# Side-chain chemistry of a minibinder against D-alanyl-D-alanine dipeptidase

The target was bacterial D-alanyl-D-alanine dipeptidase.

Target sequence: MKTTALASSLLLSTQLAASDIPADFSDVGQLIPDAQIRMAYLGSDNFVGTPVDGYEANKCYLQQNAAQALIKVQQAARAQGYSLWIFDCYRPQRAVNHFMRWAADLADTTTKAQYYPNLNKDQLVGEYIAEKSGHSRGSTLDLTLAKQDEQGNWQPIDMGSPFDMFDPVSNVGNPAVNAAQTANRQLLENLMLQGGFKVYNMEWWHFTHQPPVYTDTYFDFVVR

Starting binder sequence: MEVEDLKSKEDLRAYAEELKESGELKDFDSESDDLDEILAEILYEVKEEDPEFYRQIREKFFRR

All structures and binding effects described here were predicted by computation, and none was measured.

## The loop before helix 2 and the helix's contact face

Trial 1 introduced Asp34→Arg into the starting binder, and computed binding went down sharply. In the loop before helix 2, Asp34 had formed a salt bridge with target Arg137 and a hydrogen bond to the backbone of target Gly134. The mutant could not be placed reliably on the target, plausibly because arginine set one positive charge against another. The starting design remained the template, meaning the best design so far, on which the next trial was built.

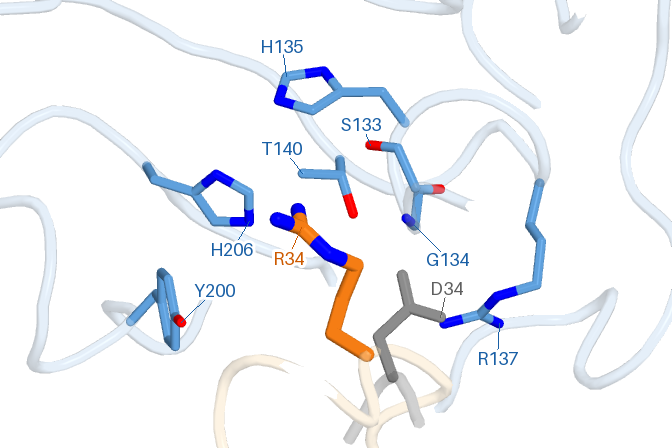
Asp34→Arg laid onto the template's pose, with the old side chain in gray, the new one in orange and target residues, including Gly134 and Arg137, in blue. These views use one predicted model apiece and draw its polar contacts as dashes; the text follows the consensus of the predictions, so the two can differ.

In trial 2, Asp36→Ser was predicted to weaken binding. Asp36, near the start of helix 2, had rested against target Ala130. Serine is shorter and uncharged, so it may have offered too little to this surface, although no dependable model of the complex emerged to show this. The template kept Asp36.

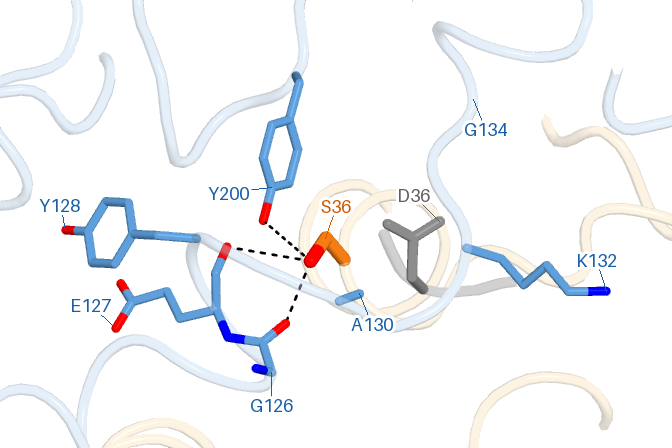
Asp36→Ser, shown with target residues including Ala130 and Lys132.

Trial 3 combined Asp34→Glu with Glu37→Gln, and the pair was expected to reduce affinity greatly. In the template, Asp34 paired with target Arg137, while Glu37 lay against target Tyr200 and hydrogen-bonded to target His206. One mutation lengthened an acid and the other neutralized one. Either could have upset these contacts, but the variant's position on the target was uncertain, and both mutations were dropped.

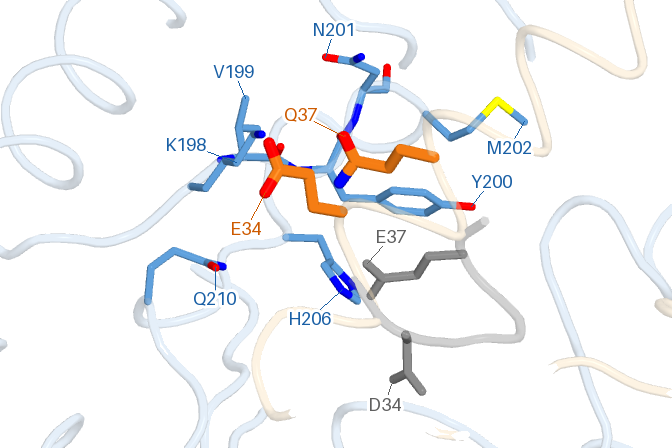
Glu37→Gln and Asp34→Glu overlaid on the template's pose, with target residues including Tyr200 and His206.

Trial 4 made Phe28→Gln and Asp36→Leu, which together were predicted to impair binding severely. The binder's loop residue Phe28 had only grazed target Lys198, and its Asp36 had touched target Ala130. No convincing bound arrangement was found. Leucine may have suited the polar surroundings poorly, or losing the aromatic ring may have unsettled the binder's loop. The trial could not separate these possibilities, and the template stood.

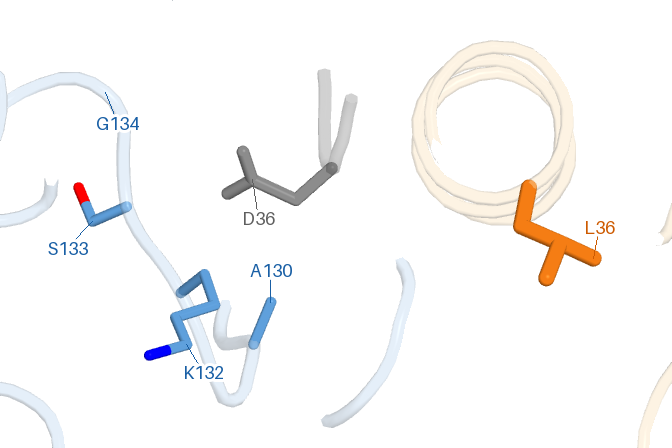
Asp36→Leu laid onto the template's pose beside target Ala130, Lys132, Ser133 and Gly134.

Trial 5 tested Asp34→Glu alone, and the variant was predicted to bind far more weakly. It again lacked a reliable placement and was discarded. Glutamate retained the charge that had paired with target Arg137 but added a methylene group, which suggested that this site depended on reach as well as charge. This mutation was enough to produce a loss like that in trial 3, so the effect of Glu37→Gln remained unknown.

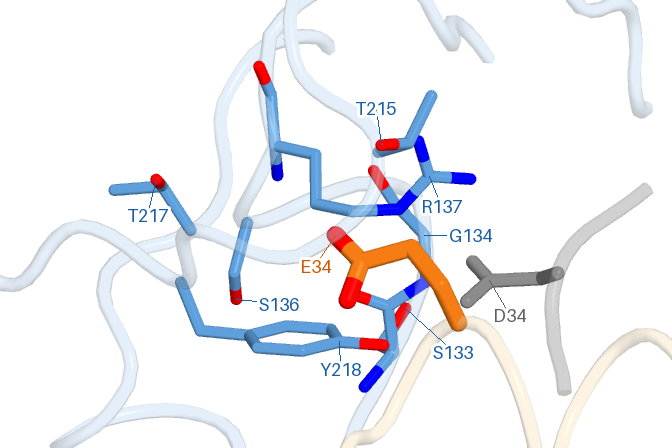
Asp34→Glu superimposed on the template's pose, with target residues including Gly134, Ser136 and Arg137.

With Lys47→Tyr in trial 6, computed binding fell steeply. Farther along helix 2, Lys47 had made a salt bridge with target Glu127. Tyrosine can donate a hydrogen bond, but it is neutral, bulky and less flexible. The lost charge pairing was a likely cause, though the mutant complex was too uncertain to inspect. Lys47 stayed.

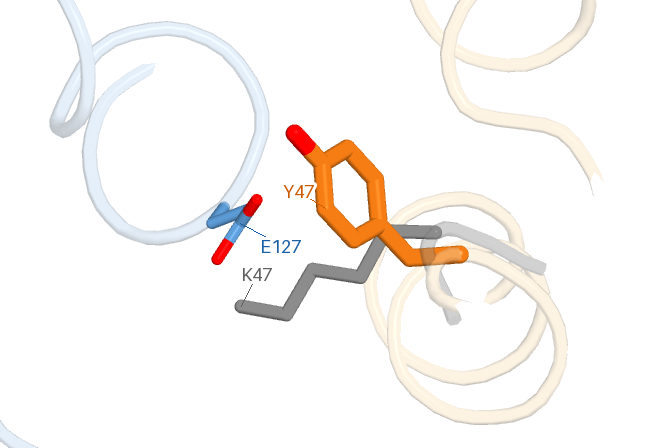
Lys47→Tyr laid onto the template's pose next to target Glu127.

## In and around helices 1 and 2

In trial 7, Leu35→Glu was predicted to improve binding. Neither side chain at this helix 2 position made a lasting contact with the target, and the differences appeared elsewhere. Binder Lys9 gained a salt bridge with target Glu131, binder Glu41 settled against target Met202, and binder Tyr54 packed against target Glu127. Meanwhile, binder Asp34 lost its hydrogen bond to the backbone of target Gly134.

An acid near the beginning of a helix often stabilizes it by complementing the helix dipole, so Glu35 may have acted through the binder's shape or seating. This variant became the template.

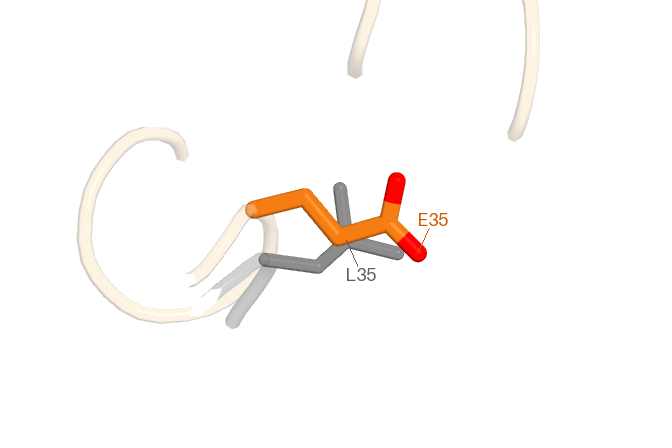
Leu35→Glu, with no target residue near enough to be drawn.

Trial 8 made Leu6→Ile, which was expected to reduce affinity. Neither residue engaged the target steadily from this loop position, yet the salt bridge from binder Lys9 to target Glu131 disappeared, as did a backbone hydrogen bond from binder Asp29 to target Asn201. Isoleucine branches closer to the backbone than leucine, and it may have shifted the packing around helix 1. The mutation was not kept.

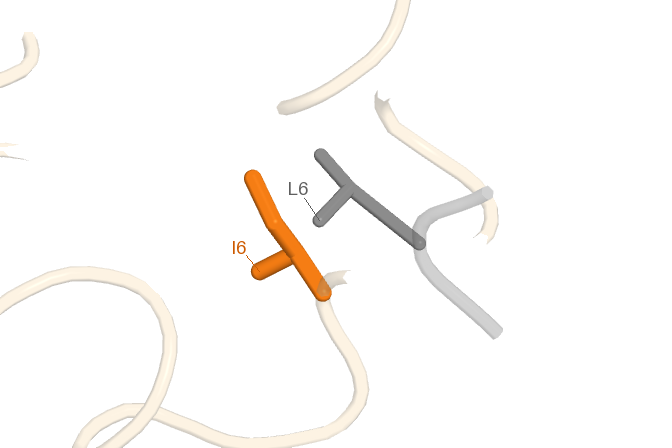
Leu6→Ile in the binder, with no target residue within drawing range.

Trial 9 paired Asp36→Glu with Glu48→Lys, and the resulting design was predicted to bind more tightly. Glu36 lay against target Ala130 just as aspartate had, and binder position 48 had no persistent target contact before or after. The contacts therefore did not explain the gain. Glutamate generally favors helices more than aspartate does, and Lys48 made an acidic binder less negative, but neither mutation was tested alone. Both joined Glu35 in the template.

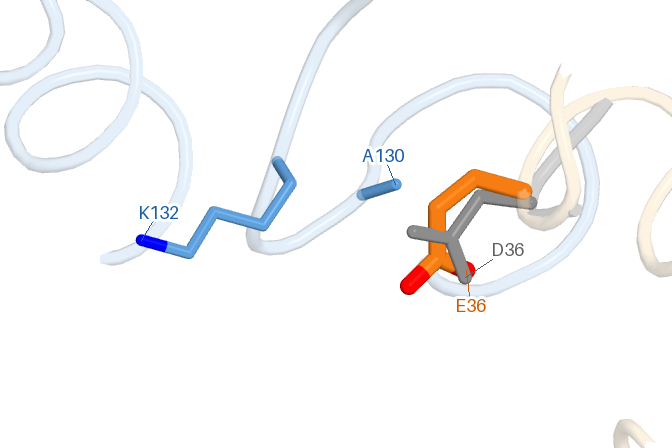
Asp36→Glu beside target Ala130 and Lys132.

Trial 10 combined Leu6→Ile with Ser22→Arg, and computed binding went down. Neither the loop position nor position 22 in helix 1 held a steady target contact in either design. Binder Asp34 regained its hydrogen bond to the backbone of target Gly134, but binder Lys9 again lost its salt bridge with target Glu131. The resemblance to trial 8 pointed toward Ile6, leaving the contribution of Arg22 unclear. The template was unchanged.

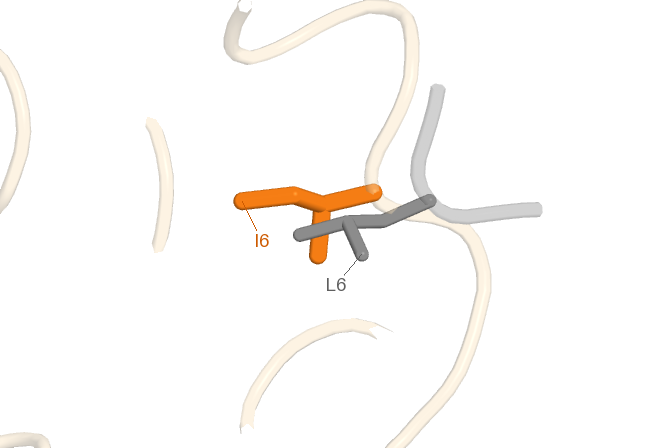
The Leu6→Ile mutation of trial 10, with no target residue close enough to appear.

## The contacts around target Glu127 and Tyr200

In trial 11, Glu37→Trp and Lys47→His were predicted to weaken binding drastically. Binder Glu37 had contacted target Tyr200 and His206, and binder Lys47 had paired with target Glu127. Tryptophan put a large ring system in place of a hydrogen-bonding acid, while histidine is shorter than lysine and mostly uncharged at neutral pH. Either could have accounted for the absence of a well-defined complex, and neither was carried forward.

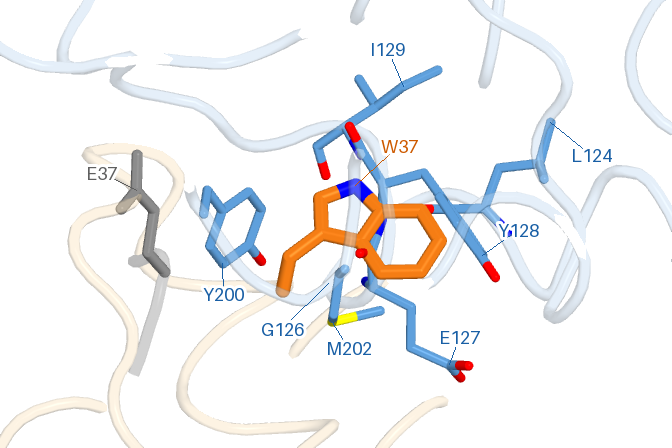
Glu37→Trp overlaid on the template's pose, with target residues including Glu127, Tyr128, Tyr200 and Met202.

Trial 12 placed Tyr54→His in helix 3, and the mutation was predicted to impair binding. Tyr54 had both hydrogen-bonded to target Glu127 and packed against it. Histidine preserved the hydrogen bond but lost the packing, suggesting that the larger ring contributed something a polar group alone could not supply. The template retained tyrosine.

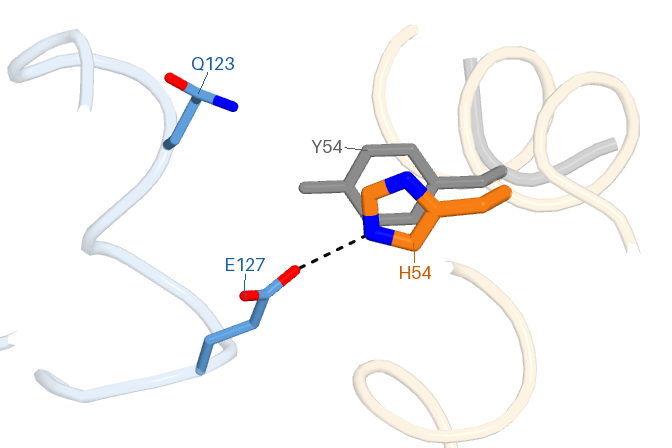
Tyr54→His alongside target Gln123 and Glu127.

Trial 13 brought together Tyr54→Asn and Arg63→Lys, and affinity was expected to drop greatly. In the template, Tyr54 had engaged target Glu127, and Arg63 in the binder's tail had formed a salt bridge with target Asp122. The variant gave no trustworthy binding geometry and was set aside. A cost from the small asparagine would have been consistent with trial 12, but lysine, though still positive, lacks arginine's broad hydrogen-bonding group and may have shared the blame.

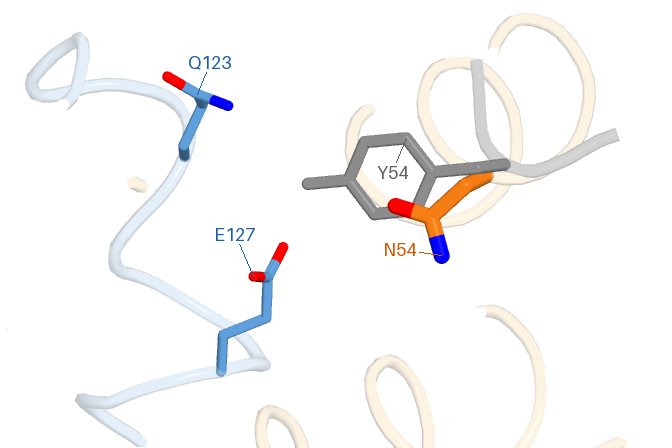
Tyr54→Asn laid onto the template's pose near target Gln123 and Glu127.

## The helices at the margins of the interface

Trial 14 introduced Ile42→Tyr and Glu59→Arg, which together were predicted to strengthen binding. Position 42 in helix 2 and position 59 in helix 3 made no sustained target contact before or after, so direct contacts offered no explanation. Altered packing within the binder or a further reduction in its negative charge might have helped, but neither mutation could be credited separately. Both entered the template.

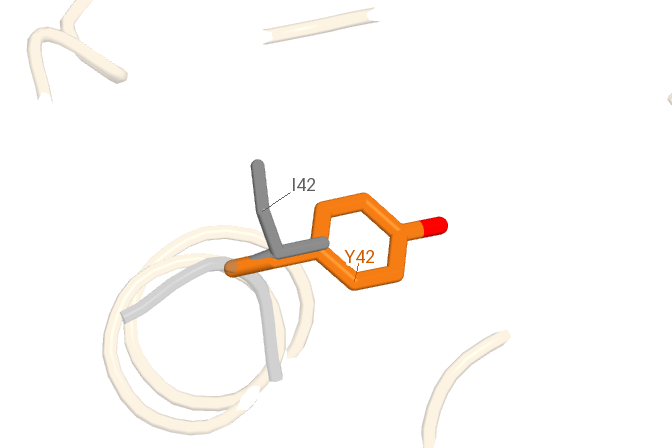
Ile42→Tyr, with no target residue lying close enough to be shown.

After Leu39→Ala in trial 15, the binder was predicted to bind much more weakly. Leu39 in helix 2 had only brushed target Gly126, yet the alanine variant could not be positioned with confidence. So light a contact hardly explained the loss. Leucine may instead have supported the binder's fold or the neighboring side chains that met the target, and it was retained.

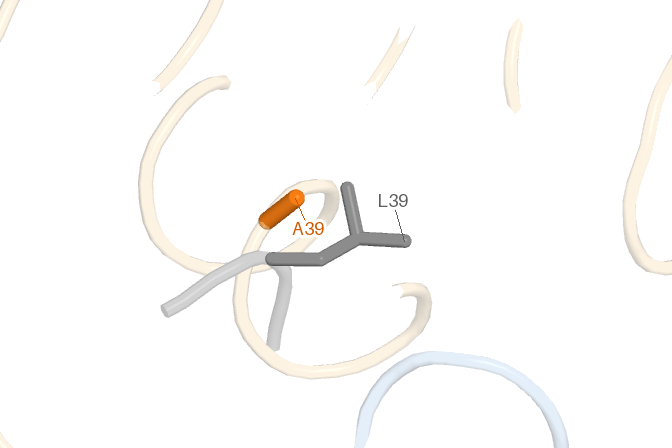
Leu39→Ala superimposed on the template's pose, with no target residue near enough to be drawn.

Trial 16 made Arg13→Tyr and Glu41→Asn, and computed binding went down. Arg13 in helix 1 had formed a salt bridge with target Glu131, whereas Tyr13 found no stable partner. Glu41 in helix 2 had packed against target Tyr200 and Met202. Asn41 kept the Met202 contact and gained a hydrogen bond to target Asn201, but no longer rested on Tyr200. The new bond apparently did not offset the losses, which could not be apportioned between the mutations. Neither was kept.

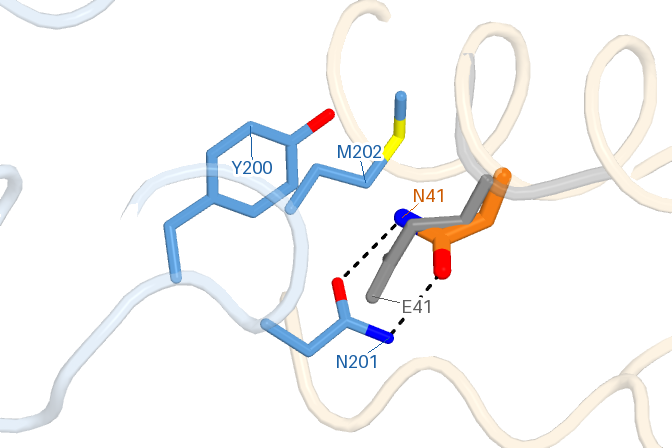
Glu41→Asn with target Tyr200, Asn201 and Met202.

## The interface as a whole

The best design was the template from trial 14, which carried Leu35→Glu, Asp36→Glu, Ile42→Tyr, Glu48→Lys and Glu59→Arg. It was predicted to bind far more tightly than the starting design, and its interface was modelled with confidence.

Final binder sequence: MEVEDLKSKEDLRAYAEELKESGELKDFDSESDDEEEILAEYLYEVKKEDPEFYRQIRRKFFRR

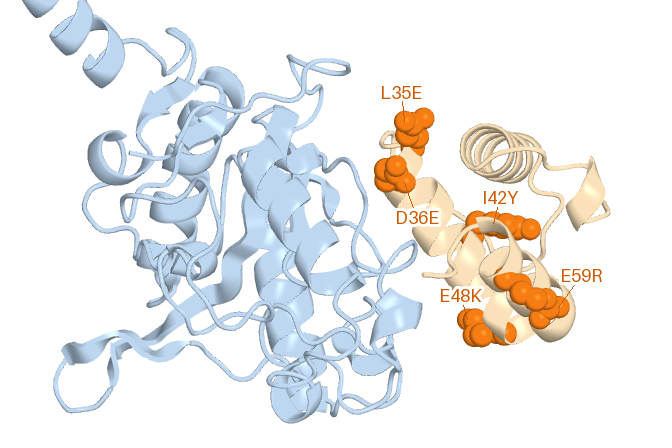
The whole final complex, with the target in pale blue, the binder in pale orange and the side chains that differ from the start as orange spheres.

The predictions favored a binder that surrounded target Glu127 with positive charge and close packing. Binder Lys47 and Arg58 formed salt bridges to it, Tyr54 supplied a hydrogen bond and an aromatic surface, and Ala40 and Leu43 added nonpolar contact. Binder Arg58 also hydrogen-bonded to the backbone of target Asp122 and Val125, while binder Phe62 covered target Val125 and Gly126. From helix 1, the basic Lys9 and Arg13 paired with target Glu131.

Elsewhere, the favored design presented acids: a short aspartate at 34 for target Arg137, and glutamates at 36 for target Ala130, at 37 for target Tyr200 and His206, and at 41 for target Tyr200 and Met202. Binder Tyr44 lay against target Pro168 and Met202 and hydrogen-bonded to target Asn171.

Within the binder, the predictions argued against lengthening Asp34 or reversing its charge, placing serine at 36, exchanging Lys47 for a neutral ring, shrinking Tyr54 or Leu39, and putting isoleucine at 6. Every predicted gain included a mutation at a position without steady target contact. The favored approach was thus to preserve the charge pairs and packing of the contact face while varying the helical positions around it.